# Designing a minibinder against an acylphosphatase

The target was acylphosphatase from an unclassified Candidatus Micrarchaeota.

Target sequence: MACKRFVFEGRVQGVCFREKAARVARELGVKGWVRNLSGGGVECVVEGDAGEFLERVKNLSFPVRVDRVTQQDCAPERFDGFKVRASK

Starting binder: SKKRRKLAKLAKKLAKVVAKEEPNDNLQDLTQGLQLAVTKREYTYFLRELGKRVKSKRAARIIRKMRKVVA

Predicted structure:
């Protein structure tokens, strides 16, 4: 199964982005995790329908504002559902 | 500005009260967002969401005071 890593930048911390992303992931049945980064971004790793996940989270309503997304393929991991992980 | 400085002080106080009296990841995220707010729209959003969720009377008083300053 394909695994994608995303880094979101913008107004993505302090806006419940992680919990909103987790809800989207569970609605779509994707596995992976989300965490805050010390530089102000949010990192996700997603196994499953990463395209639909991306579209949903980048278009989250105010106060979320996604200004930039970088993405890349990632090595497979073992995922237990979709988790909010400790900040890095 | 005088108004912004007052809001910054109250937002910091609110974050401390919430962290002490009802620690919760969503409340922590919202108080962080409030401390970073700059526009009236942002303040209004965060104060509304926090007001729905806090149970502490002290937190509620700070929220009410902030809403008056924002208005």

Every structure and every effect on binding described here came from computation, not experiment.

## The Q13 loop, the F62 patch and their surroundings

The first variant combined the binder edits L36→R and E42→L, and computed binding went up. L36 had lacked a steady partner, whereas arginine hydrogen-bonded to the backbone of target Q13. Leucine at 42 gave up a salt bridge with target R11 but lay against both R11 and F62. Binder Q32 lost touch with target G14, as did binder F46 with target P63. Either edit could have driven the gain, and both entered the working design.

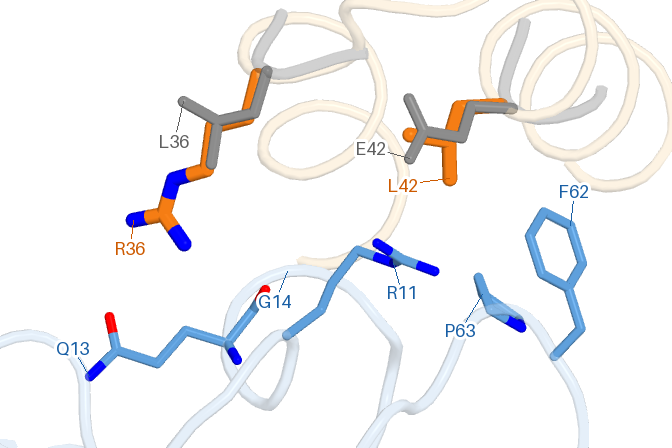
E42→L and L36→R near target R11, Q13, G14, F62 and P63, with old side chains gray, new ones orange and target residues blue. Each close-up shows one of several predicted models, with close polar atoms joined by dashes; the description keeps to bonds found in a majority of the models.

N26→H with R36→S was expected to reduce affinity. N26 had rested on target E19; histidine hydrogen-bonded to it and touched target C16. Serine lost the bond to target Q13, which may have outweighed those additions. Neither edit was kept.

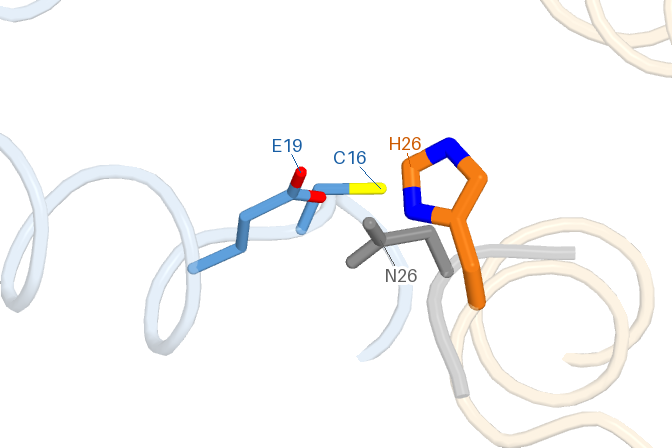
N26→H beside target C16 and E19.

With R41→L, computed binding went down. Both side chains leaned on target F62, so the contacts offered no explanation, and arginine stayed.

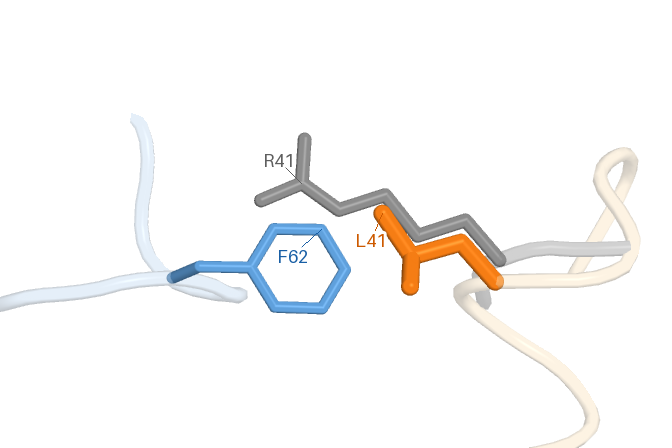
R41→L beside target F62.

Next came D29→A with R41→H, and computed binding fell steeply. The binder could no longer be placed reliably. D29 had hydrogen-bonded to the backbone of target G14, V15 and C16 and formed a salt bridge with target R18. Alanine can do neither, making it the likelier culprit, though the edits were not separated.

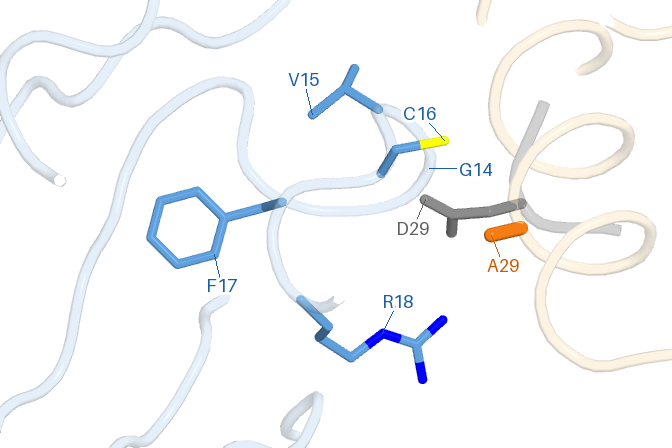
D29→A with target G14 through R18.

R41→K left computed binding essentially unchanged, and the working design kept arginine. Lysine also met target F62. Since leucine had done so too and fared worse, a long, positively charged side chain seemed to suit this position.

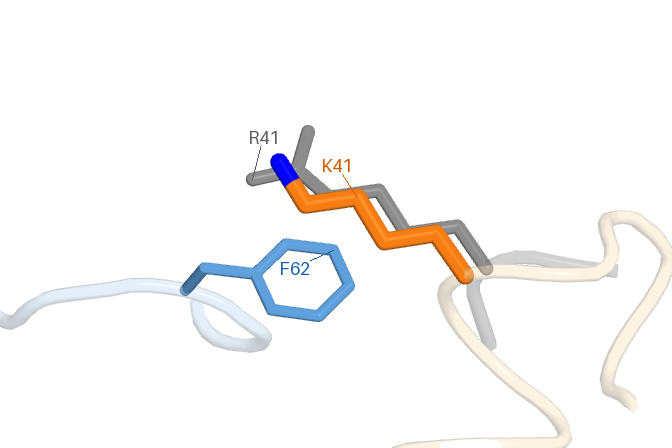
R41→K next to target F62.

## Helices 2 and 3 of the binder

Q28→L, on helix 2, was expected to enhance affinity and was carried forward. Neither residue had a lasting target contact, and binder D29 lost its packing against target C16, so the contacts did not account for the gain. Leucine might have stabilized the binder's own helix.

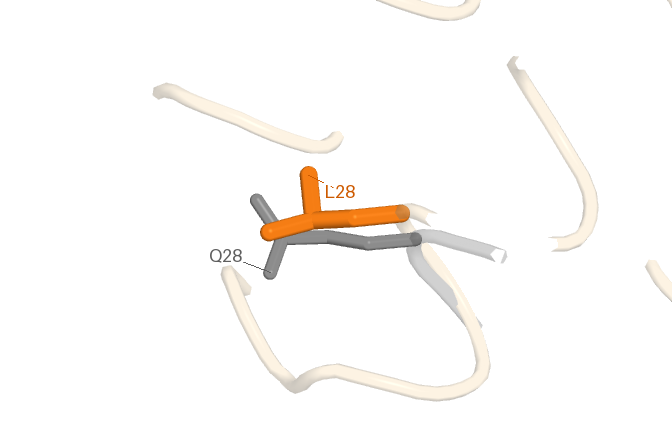
Q28→L, with no target residue near enough to draw.

Pairing L30→K with L42→A sent computed binding sharply down and left no trustworthy model of the complex. L30 had covered target C16, and L42 target R11 and F62. Adding charge at one site while removing bulk at the other plausibly disrupted the packing of both helices.

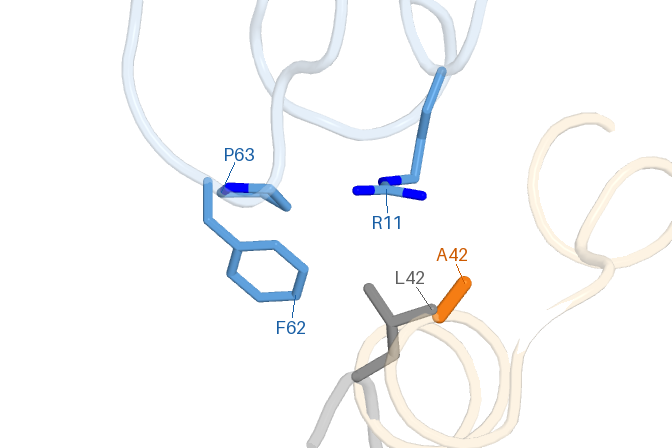
L42→A near target R11, F62 and P63.

Computed binding rose with V38→T and F46→L, and both joined the working design. Position 38, in a binder loop, had no steady partner before or after. On helix 3, F46 had pressed against target G14, which leucine only grazed. Meanwhile binder Y45 gained a hydrogen bond to target K20, and binder R53 a salt bridge with target E19. Perhaps the smaller side chain let the helix settle differently.

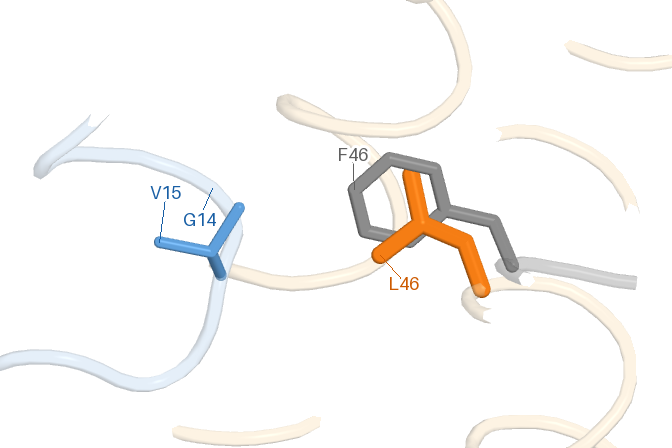
F46→L beside target G14 and V15.

A variant carrying L30→M and R41→H was expected to reduce affinity and was set aside. Position 30 still met target C16, and 41 still met target F62, leaving the cause unclear.

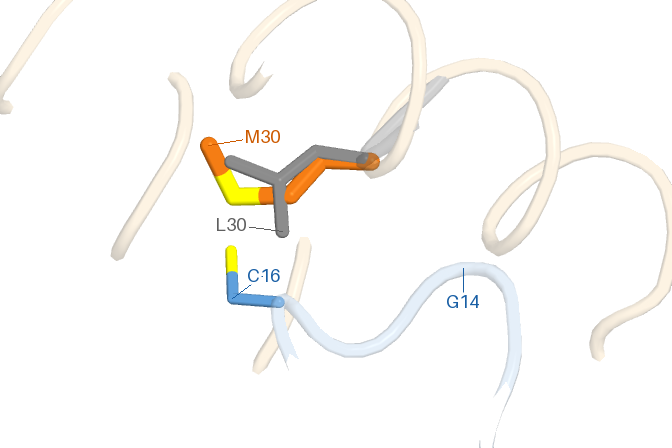
L30→M beside target G14 and C16.

After Y45→T on helix 3, computed binding went up, and the edit was adopted. Threonine kept tyrosine's contacts with target F62 and P63 while giving up the hydrogen bond to target K20. That bond was apparently dispensable, and a compact side chain may have fitted the patch more comfortably.

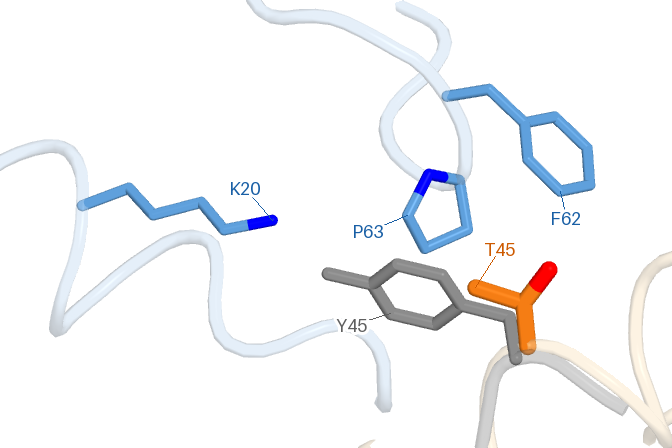
Y45→T with target K20, F62 and P63.

Together, L46→A and R53→E lowered computed binding, so the working design stood. Alanine lost leucine's light contacts with target G14, V15 and P63. Glutamate lost the salt bridge with target E19, which it would tend to repel. Either loss could have mattered.

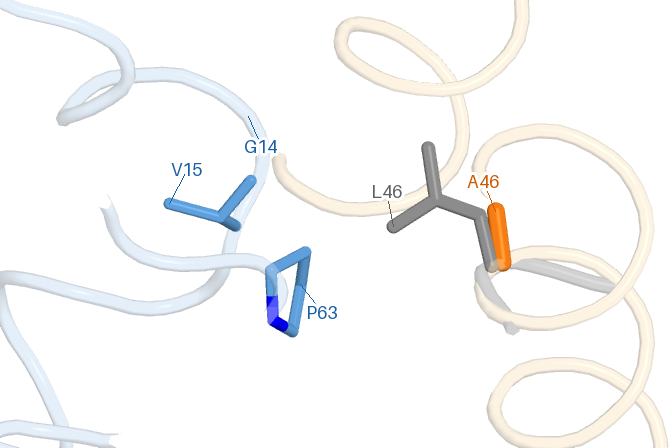
L46→A near target G14, V15 and P63.

## Around the target's G14–C16 loop

D29→Q with L30→V was expected to reduce affinity greatly. Glutamine exchanged aspartate's backbone bonds and salt bridge for a hydrogen bond to target N36, and valine only brushed target G14 and C16. New contacts from binder D25 to target R18, and binder L46 to target V15, did not compensate. Both edits were dropped.

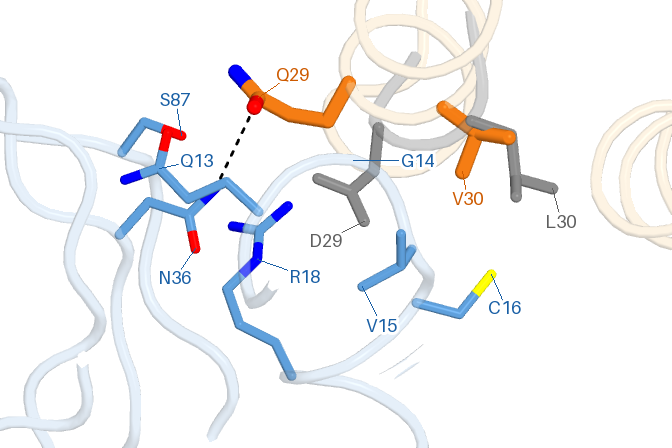
D29→Q and L30→V with target Q13 through C16, R18 and N36.

L30→M then returned alone, and computed binding went far down. Methionine still lay on target C16, while binder D25 gained a salt bridge with target R18 and binder D29 a hydrogen bond to target N36. Nothing there explained the drop, though leucine's branched shape may have fitted better. Leucine remained.

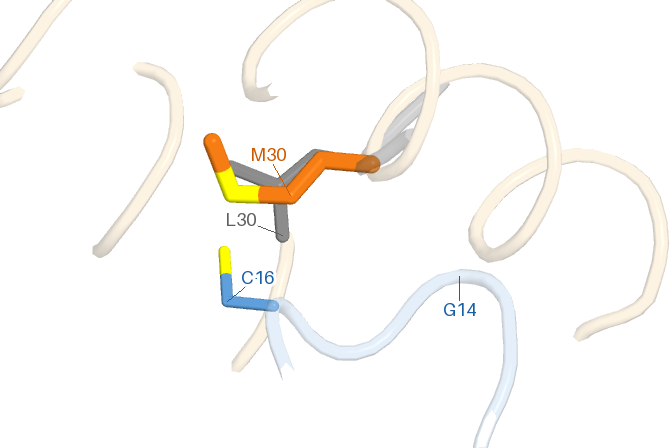
L30→M alone, near target G14 and C16.

For D29→S, the prediction was a large loss of affinity, and aspartate was retained. Serine hydrogen-bonded to target N36 and the G14 backbone, but lost the bonds to V15, C16 and R18, and gains elsewhere fell short. Alongside alanine and glutamine, this suggested that the site needed a carboxylate, which can accept bonds from backbone NH groups while pairing with arginine.

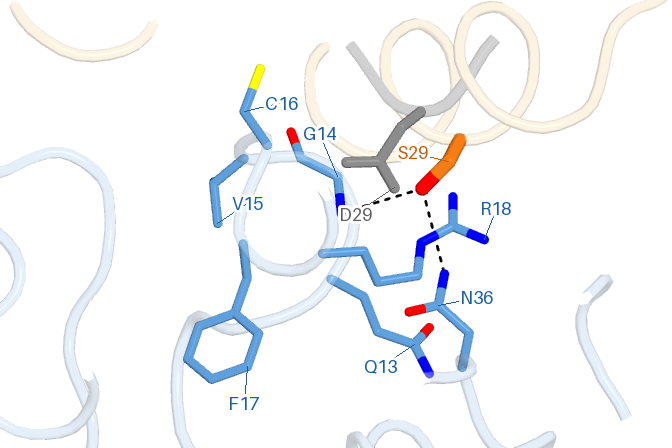
D29→S with target Q13 through R18 and N36.

Combining R36→M and L46→R brought computed binding down steeply. Methionine touched target Q13 without the former hydrogen bond. The new arginine bonded to the backbone of target Q13 and G14, and binder D29 to target N36, but binder L42 came away from target F62. Extra hydrogen bonds had not ensured a better interface, and the pair was discarded.

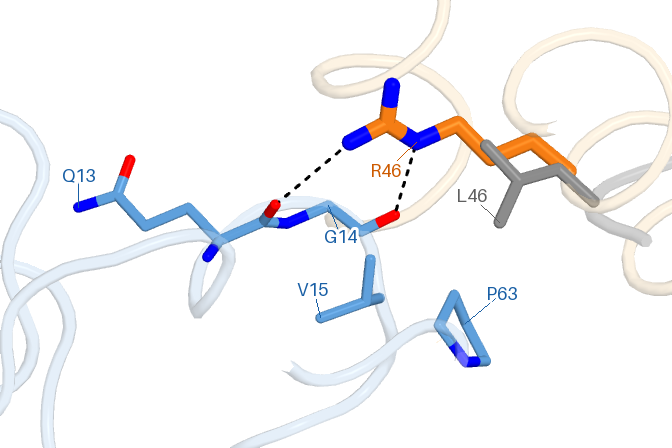
L46→R near target Q13, G14, V15 and P63.

G33→S plus L42→K was expected to reduce affinity severely, gave no dependable binding arrangement and was not kept. G33 had sat just within reach of target G14, perhaps leaving little room for serine. Lysine would have replaced leucine's packing with a positive charge beside target R11. Either could have been responsible.

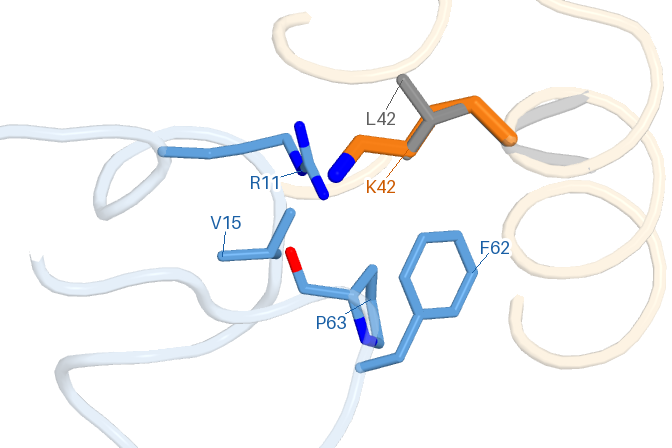
L42→K laid onto the earlier design's pose, with target R11, V15, F62 and P63.

With L30→N, computed binding dropped a long way. Where leucine had sat against target C16, asparagine merely skimmed G14, V15 and C16, and a salt bridge from binder D25 to target R18 did not make up for it. The site seemed to prefer both the shape and the nonpolar character of leucine, which stayed.

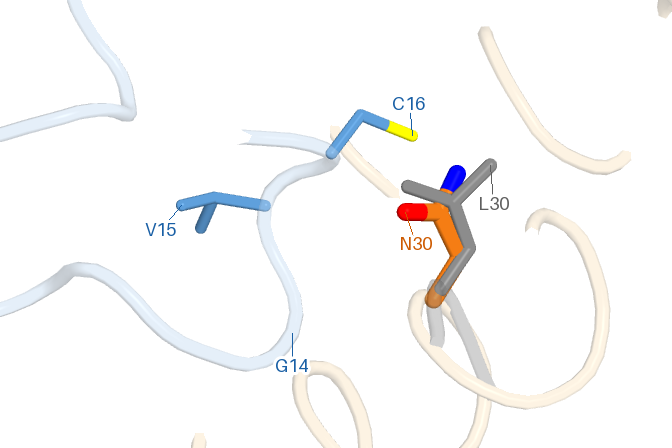
L30→N beside target G14, V15 and C16.

## Beside the target's R11 and R18

D25→W with L42→E was expected to reduce affinity and was left behind. Tryptophan spread across target R18, E19 and V84, where aspartate had made only glancing contact. Glutamate recovered the salt bridge with target R11 and still touched F62. The result agreed with a preference for leucine at 42, although neither comparison with glutamate isolated it.

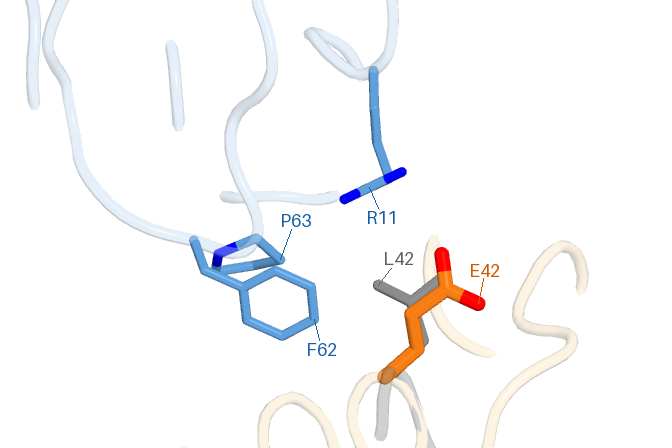
L42→E with target R11, F62 and P63.

On its own, L42→M made computed binding go down, and leucine was kept. Methionine preserved the contacts with target R11 and F62 and added P63, so no missing contact explained the result. Its more flexible chain may have cost more to hold in place.

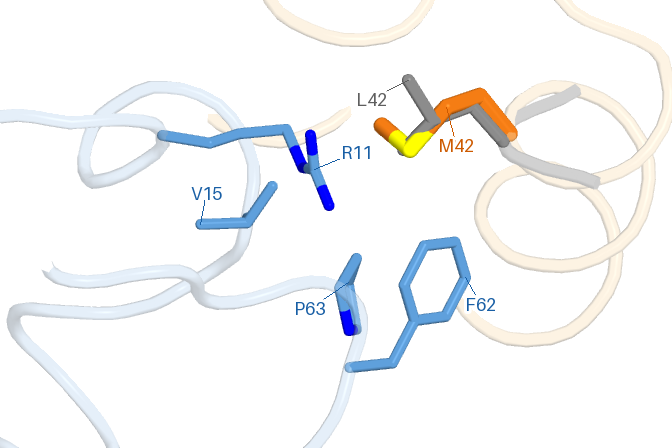
L42→M with target R11, V15, F62 and P63.

## The interface as a whole

The best design carried Q28→L, L36→R, V38→T, E42→L, Y45→T and F46→L. Its interface was confidently modelled, and its computed binding was far above that of the start.

Final binder: SKKRRKLAKLAKKLAKVVAKEEPNDNLLDLTQGLQRATTKRLYTTLLRELGKRVKSKRAARIIRKMRKVVA

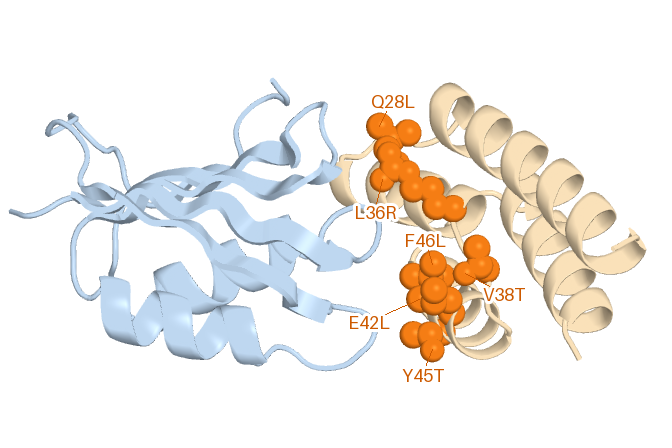
The final complex, with the target pale blue, the binder pale orange and side chains that differ from the start as orange spheres.

So what did this target want? On the binder's helix 2, the predictions favored aspartate at 29, engaging the target's G14–C16 backbone and R18, and leucine at 30, against target C16. Binder N26 and R36 flanked them with hydrogen bonds to target E19 and Q13, respectively.

On helix 3, they favored arginine or lysine at 41 against target F62, leucine at 42 against target R11 and F62, and a compact threonine at 45 against target F62 and P63. Leucine at 46 and arginine at 53, the latter paired with target E19, were supported only by combined edits. Leucine at 28 helped without any steady target contact.

The predictions argued against neutralizing binder D29 or replacing L30 or L42, even with methionine. Less certainly, they disfavored charge at 42 or 46 and added bulk at 33. New contacts did not rescue variants that disturbed these central positions.